The target is UPF0235 protein E3J93_05875, from Chloroflexota.

Target sequence: MNTGMVIEKIKIWVQVHPNARRNEVQGEKDGIWQLKIAAPPVRGRANQELINFLSDVLQVSKSNLAIEKGLSRRRKLIDIRGLAQEQVKARFNDIIRQQL

Starting minibinder: SKQEMTIRQELAILVSDALFGRAWDASIKLENGILKIIVSPDEESEVKIEYTEEGLEEFGDFIKSLVKDYLKKNYPDVDIDVQVEVKLEAQ

Predicted structure:
Amino acid sequence: MNTGMVIEKIKIWVQVHPNARRNEVQGEKDGIWQLKIAAPPVRGRANQELINFLSDVLQVSKSNLAIEKGLSRRRKLIDIRGLAQEQVKARFNDIIRQQL
Amino acid sequence: SKQEMTIRQELAILVSDALFGRAWDASIKLENGILKIIVSPDEESEVKIEYTEEGLEEFGDFIKSLVKDYLKKNYPDVDIDVQVEVKLEAQ
């Protein structure tokens, strides 16, 4: 094959709600995904758990995820490599349906 | 690149740790060997930032040194141009 695949690179906005009992996708509000994160907002622990959670939910390796904006804020811009916007939305919606 | 995404993840943790408990936030981009870090006020912080122009420059230099030292230790063979900017308006 002489043509390479085009790797999708997209960005999503998330709002992190730390100190949750479990990781959850709560839904989308005004283009911003609302996520509960089971980690305290201390010394990057919530950021690390966010990446772990997104890797599991989106079924991509952690090396395809990075926080671009909001390292210290609850509202964060996340770079995602290897998925289209529609695939991310579909996976989040599937997780919402699976949560009790 | 995949390597650049991994480096960004590690640097995001490093910078987040350095900013913990301060009224600063940061953004990070790494593309084509150019690392851009923008440090700006955290709009959600209740802490007020007091600064001088000299103090802002020293803070930017501190972040730049921290990142350069990390890259020298952990990625000595990767050529990365580190650019740090401190902006007074939130990003």
């Amino acid at each position: 094959m002489n043509t390479g695949m085009v790797i999708e690179k997209i960005k999503i906005w998330v709002q992190v709600h730390p100190n949750a009992r479990r990781n959850e996708v709560q839904g989308e509000k005004d283009g911003i995904w609302q996520l509960k994160i089971a980690a305290p907002p201390v010394r990057g622990r919530a950021n690390q758990e966010l990446i772990n959670f997104l890797s599991d939910v989106l079924q991509v390796s952690k090396s395809n995820l990075a926080i671009e904006k909001g390292l210290s804020r609850r509202r964060k811009l996340i770079d995602i490599r290897g998925l289209a916007q529609e695939q991310v939305k579909a996976r989040f919606n599937d997780i919402i349906r699976q949560q009790l | 690149s995949k390597q650049e995404m991994t480096i960004r993840q590690e640097l995001a943790i490093l910078v987040s740790d350095a900013l913990f408990g301060r009224a600063w936030d940061a953004s990070i981009k790494l593309e084509n060997g150019i690392l851009k870090i923008i440090v700006s006020p955290d709009e959600e912080s209740e802490v007020k930032i007091e600064y001088t122009e000299e103090g802002l420059e020293e803070f930017g230099d501190f972040i730049k040194s921290l990142v350069k030292d990390y890259l020298k230790k952990n990625y000595p063979d990767v050529d990365i141009d580190v650019q740090v900017e401190v902006k007074l308006e939130a990003q």

All structures and outcomes here are computational: each shift in binding is predicted, not measured.

## Round 1: Lys29Asn

Lys29Asn, in the binder's first strand, ranks about level with the starting design, which remains the parent. The lysine lies against target Glu68 but also near the positive charge of target Lys11. Asparagine gives up both and only grazes target Asp79, so the loss and the relief may cancel.

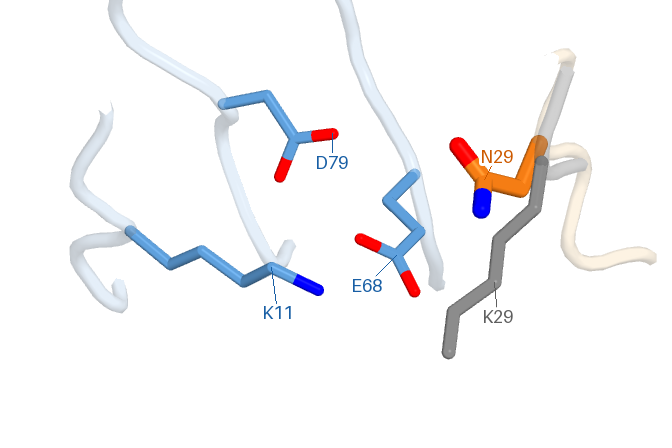
Lys29Asn, with the old side chain in gray, the new one in orange, and target Lys11, Glu68 and Asp79 in blue. Dashes in these pictures mark polar contacts in a single prediction; some don't hold up in repeat predictions, and the text doesn't count them.

## Round 2: Met5Glu

Met5Glu is predicted to bind far worse. From the binder's first helix, methionine rests on target Asn64, Leu65, Ala66 and Asp79. The variant cannot be placed reliably, but a likely problem is that a negative charge replaces a flexible, nonpolar side chain right beside an aspartate.

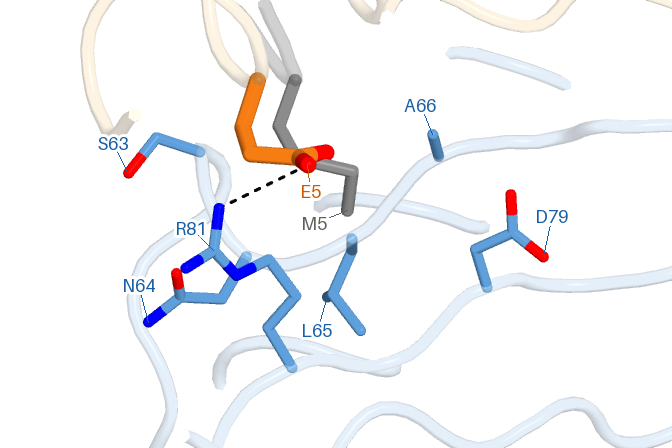
Met5Glu beside target Asn64, Leu65, Ala66 and Asp79.

## Round 3: Gln9Thr

The calculation strongly favors Gln9Thr, and this variant becomes the parent. Glutamine, in the first helix, hydrogen-bonds to the backbone of target Lys62 and Leu65. Threonine keeps the Leu65 bond and adds packing against target Ile51, while binder Ile13 and Ile28 gain contact with target Gly44 and Glu68, respectively. A short side chain offering both a hydroxyl and a methyl group probably lets the surfaces fit more closely.

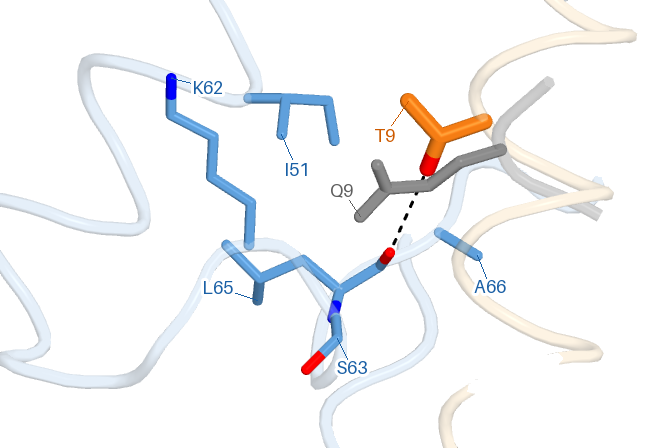
Gln9Thr with target Ile51, Lys62 and Leu65.

## Round 4: Arg8Gln

Arg8Gln is expected to enhance affinity and is carried forward. Both side chains reach from the first helix to target Ala66. Glutamine replaces arginine's salt bridge to target Asp79 with a hydrogen bond and also bonds to the backbone of target Ile67. Binder Lys29 now pairs with that aspartate, so the benefit may come from gaining a bond to the backbone while the acid still has a partner.

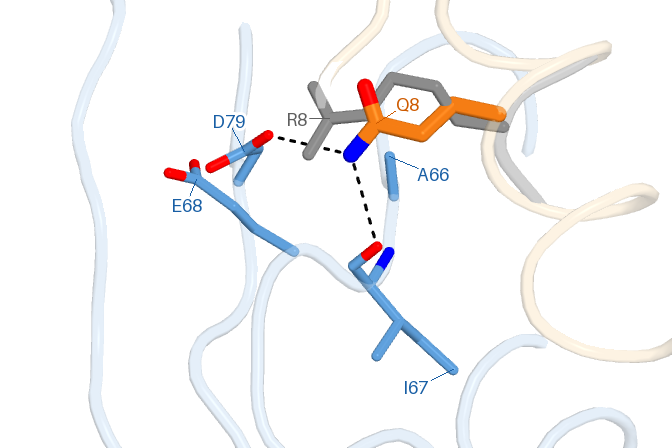
Arg8Gln with target Ala66, Ile67 and Asp79.

## Round 5: Lys29Asp

Lys29Asp ranks worse than the parent. The lysine's salt bridges to target Glu68 and Asp79 give way to a negative charge beside both acids, and binder Gln8 loses its bond to the latter. Repulsion is the likely cost, and a new salt bridge between binder Glu31 and target Lys9 does not make up for it.

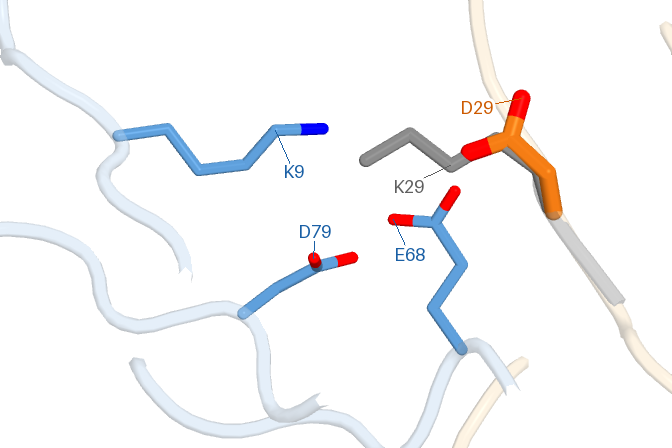
Lys29Asp near target Lys9, Glu68 and Asp79.

## Round 6: Asp17Glu

Asp17Glu leaves predicted binding essentially unchanged and is not kept. Aspartate at this helix position touches target Arg43, and the longer glutamate adds a salt bridge to it. An ion pair with a loop arginine may gain little over the interactions both charges already have with water.

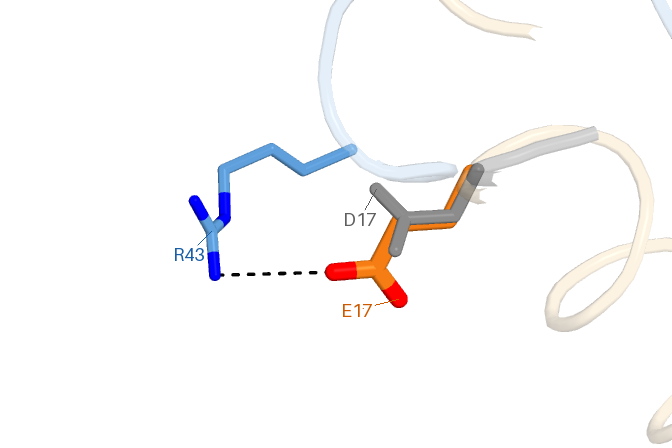
Asp17Glu next to target Arg43.

## Round 7: Asp25Leu

Asp25Leu is computed to be highly unfavorable. The aspartate, in the first strand, nestles against target Gly70, Ser72 and Arg73, hydrogen-bonds to the backbone of target Leu71 and Ser72, and pairs with the arginine's charge. No dependable model of the variant complex emerges, but a leucine side chain can supply none of those polar interactions.

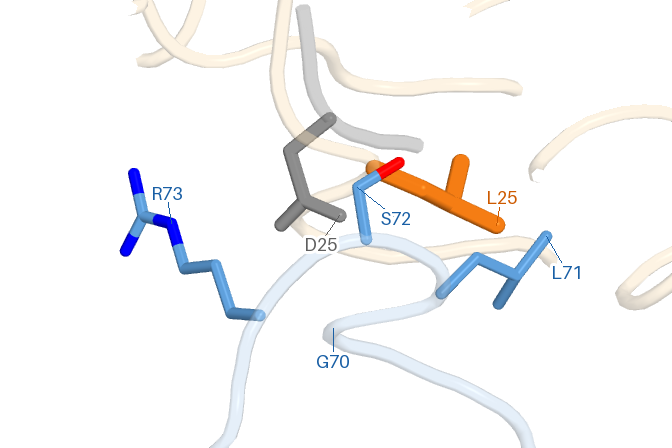
Asp25Leu, overlaid on the parent's pose, with target Gly70, Leu71, Ser72 and Arg73.

## Round 8: Asp25Thr

Asp25Thr ranks far worse. Threonine hydrogen-bonds to target Ser72 and touches target Arg73, but lacks aspartate's salt bridge and its bonds to the loop's backbone. Taken with the leucine result, this suggests that the loop needs the shape and charge of a carboxylate, and that polarity alone is not enough.

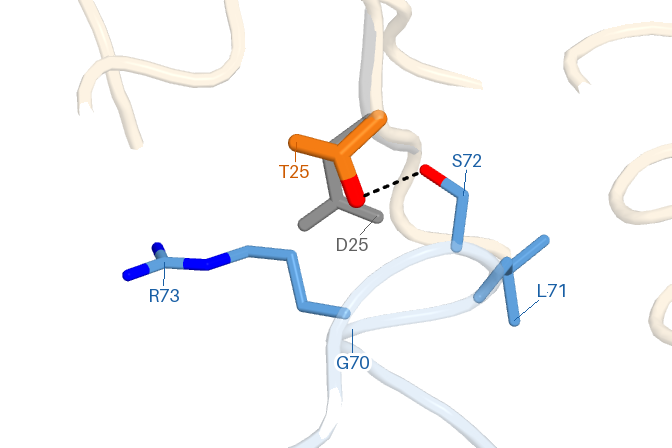
Asp25Thr against the target loop from Gly70 to Arg73.

## Round 9: Trp24Leu

With Trp24Leu the design is predicted to bind better, making it the new parent. This first-strand position hydrogen-bonds to target Ser72 through its own backbone, whichever side chain it carries. Elsewhere, binder Ile13 stops touching target Gly44, and binder Ser16 loses its packing against target Leu71. These contacts do not explain the improvement.

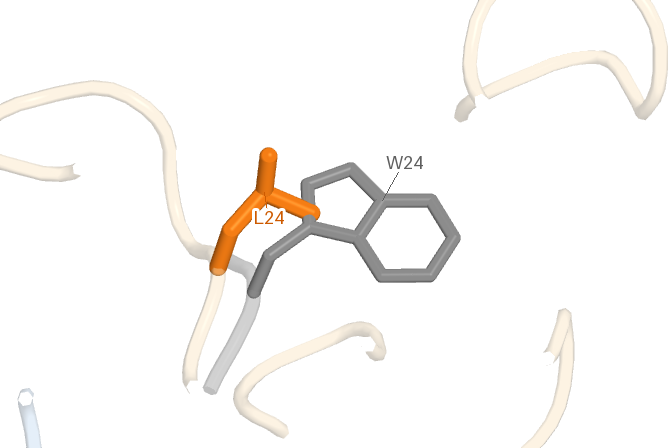
Trp24Leu, with no target residue near enough to be shown.

## Round 10: Glu44Asp

Glu44Asp, in a binder loop, is computed to be neutral, so the parent stands. Glutamate only brushes target Arg73, whereas aspartate forms a salt bridge with it. Binder Asp25 loses its own bridge to that arginine, so the interaction seems merely to change hands.

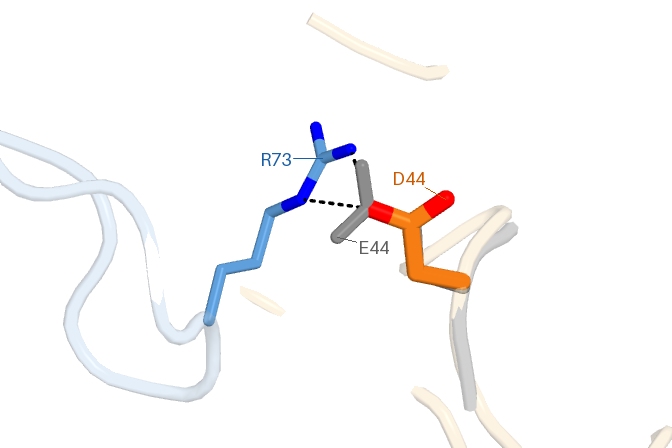
Glu44Asp beside target Arg73.

## Round 11: Phe20Gln

Phe20Gln ranks about the same as the parent and is set aside. Phenylalanine, in a binder loop, leans on target Val42 and Arg43. Glutamine still touches the valine and hydrogen-bonds to the arginine's backbone, while binder Ser16 trades its bond to the backbone of target Leu71 for packing. These exchanges appear to balance.

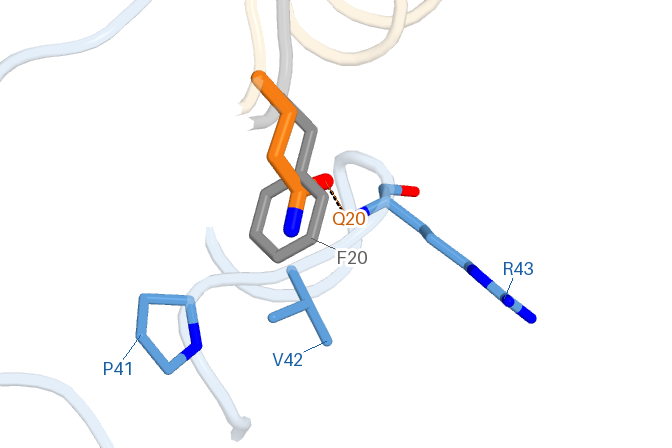
Phe20Gln with target Pro41, Val42 and Arg43.

## Round 12: Ala26Tyr

Ala26Tyr is expected to reduce affinity sharply. The alanine, in the first strand, pairs backbone to backbone with target Gly70 and Leu71. Tyrosine keeps the glycine bond and lies against target Lys69 and Gly70, but the bond to target Leu71 disappears, as do that leucine's contacts with binder Ala12, Val15 and Ser16. The bulky ring probably pries the binder off this loop.

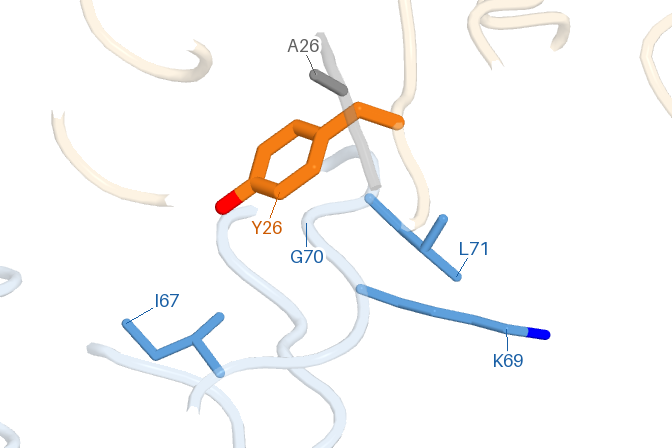
Ala26Tyr among target Ile67, Lys69, Gly70 and Leu71.

## Round 13: Gln8Tyr

Gln8Tyr is strongly disfavored by the calculation. Tyrosine retains the contact with target Ala66 and a hydrogen bond to target Asp79 but, like the earlier arginine, makes no bond to the backbone of target Ile67. Binder Met5 also slips off target Ala66, and binder Lys2 off target Arg81, suggesting that the ring displaces the start of the helix.

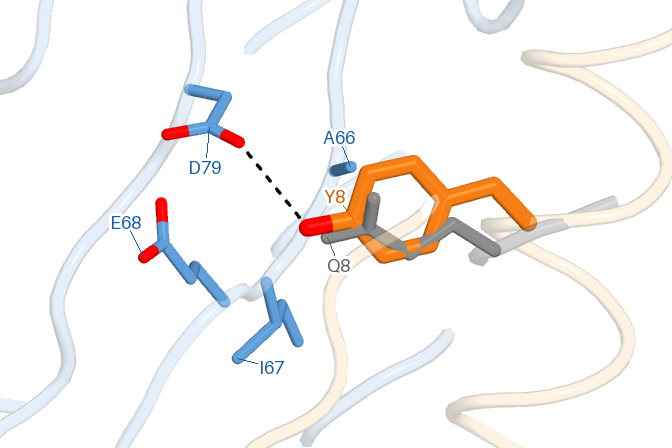
Gln8Tyr with target Ala66, Ile67 and Asp79.

## Round 14: Lys2Arg

Lys2Arg makes no appreciable difference to predicted binding, and lysine stays. Either residue, at the start of the first helix, touches target Arg81 and places a positive charge beside it. The change preserves both the packing and the charge mismatch.

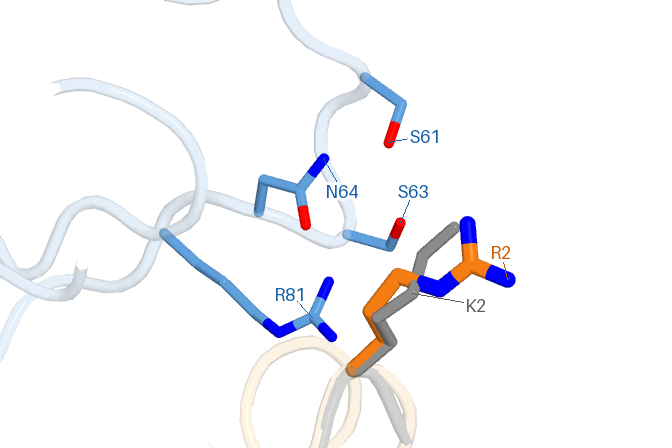
Lys2Arg near target Ser63, Asn64 and Arg81.

## Round 15: Ile28Ser

Ile28Ser is predicted to bind worse. Isoleucine, in the first strand, pairs its backbone with that of target Glu68 and packs against target Glu68 and Leu71. Serine keeps the backbone bond and some contact with the leucine, but loses the packing against the glutamate. The small polar side chain presumably buries less nonpolar surface.

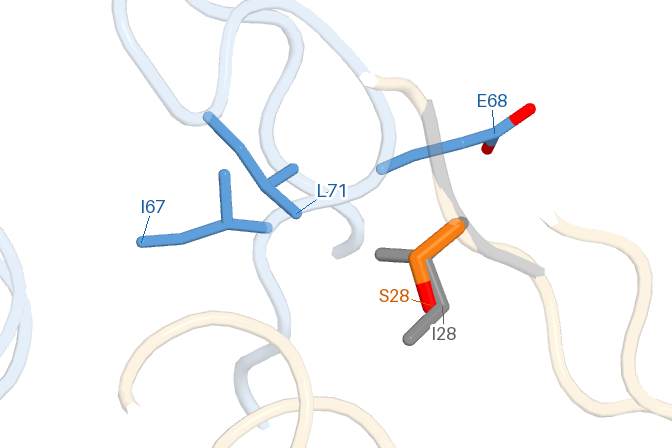
Ile28Ser with target Ile67, Glu68 and Leu71.

## Round 16: Ala26Ile

Ala26Ile is computed to be very unfavorable. Isoleucine touches target Leu71 but forfeits alanine's backbone pairing with target Gly70 and Leu71. Binder Val15 and Ser16 lose their hold on that leucine, and binder Thr9 leaves target Ile51. As with tyrosine, there seems to be too little room for a large side chain.

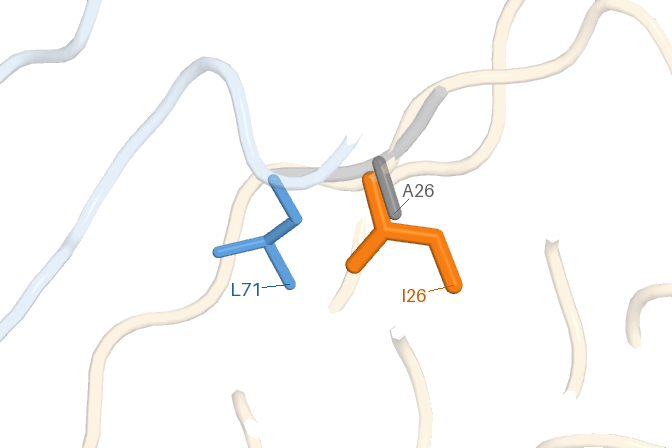
Ala26Ile beside target Leu71.

## Round 17: Lys29Ile

Lys29Ile ranks on a par with the parent and is not adopted. Isoleucine still rests on target Glu68, shedding both the salt bridges to target Glu68 and Asp79 and the like-charge encounter with target Lys11. Binder Met5 and Glu31 pick up contacts with target Lys9, which may help compensate. As with asparagine, a positive charge here looks dispensable.

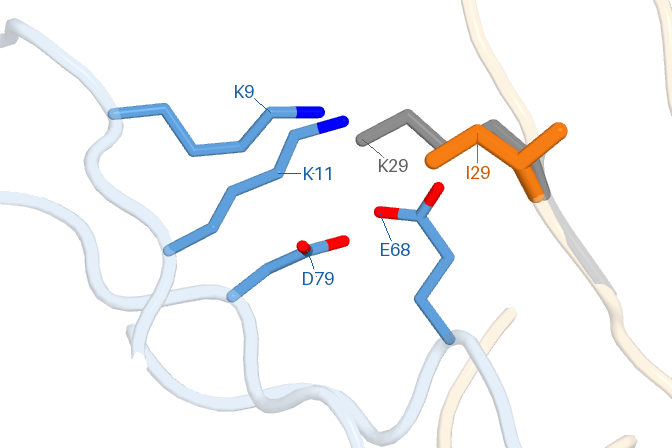
Lys29Ile among target Lys9, Lys11, Glu68 and Asp79.

## Round 18: Val15Ser

The calculation neither favors nor disfavors Val15Ser, and valine is retained. Valine, in the first helix, sits against target Leu71, which serine scarcely reaches. That contact seems to matter little by itself, perhaps because binder Ala12 and Ile28 also cover the leucine.

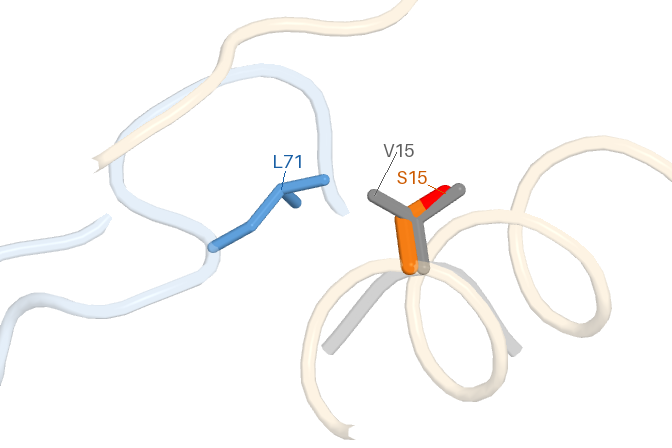
Val15Ser next to target Leu71.

## The resulting design and what the target wants

The best design is Arg8Gln + Gln9Thr + Trp24Leu, which is predicted to bind far better than the start and has a confidently modelled interface.

Final sequence: SKQEMTIQTELAILVSDALFGRALDASIKLENGILKIIVSPDEESEVKIEYTEEGLEEFGDFIKSLVKDYLKKNYPDVDIDVQVEVKLEAQ

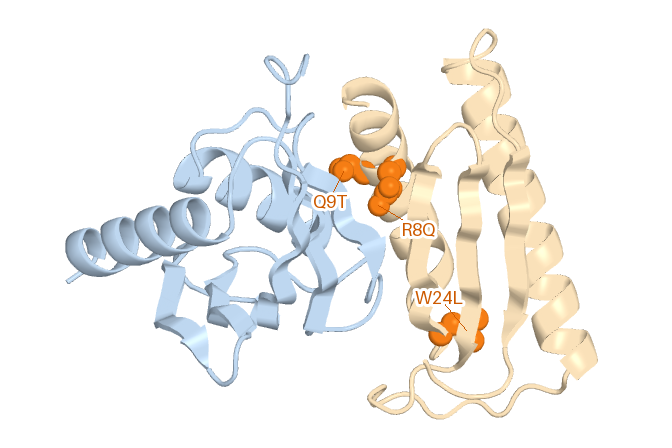
The final complex, with the target in pale blue, the binder in pale orange, and binder Gln8, Thr9 and Leu24 as orange spheres.

The predictions favor a binder that fits closely along the target from Asn64 to Arg73 and hydrogen-bonds to its backbone. On the binder's first strand, that means aspartate at 25 to engage the loop, a small residue such as alanine at 26 to allow backbone pairing, and a nonpolar side chain such as isoleucine at 28. Leucine is preferred to tryptophan at 24, for unclear reasons. On the first helix, the predictions favor methionine at 5 for packing, glutamine at 8 to link target Ile67 and Asp79, and compact threonine at 9 beside target Ile51 and Leu65.

Binder positions 2, 15, 17, 20 and 44 tolerate the changes tried, and position 29 accepts uncharged residues. The calculation disfavors acids at 5 or 29, near target Asp79, as well as bulk at 26, tyrosine at 8, serine at 28 and loss of the carboxylate at 25.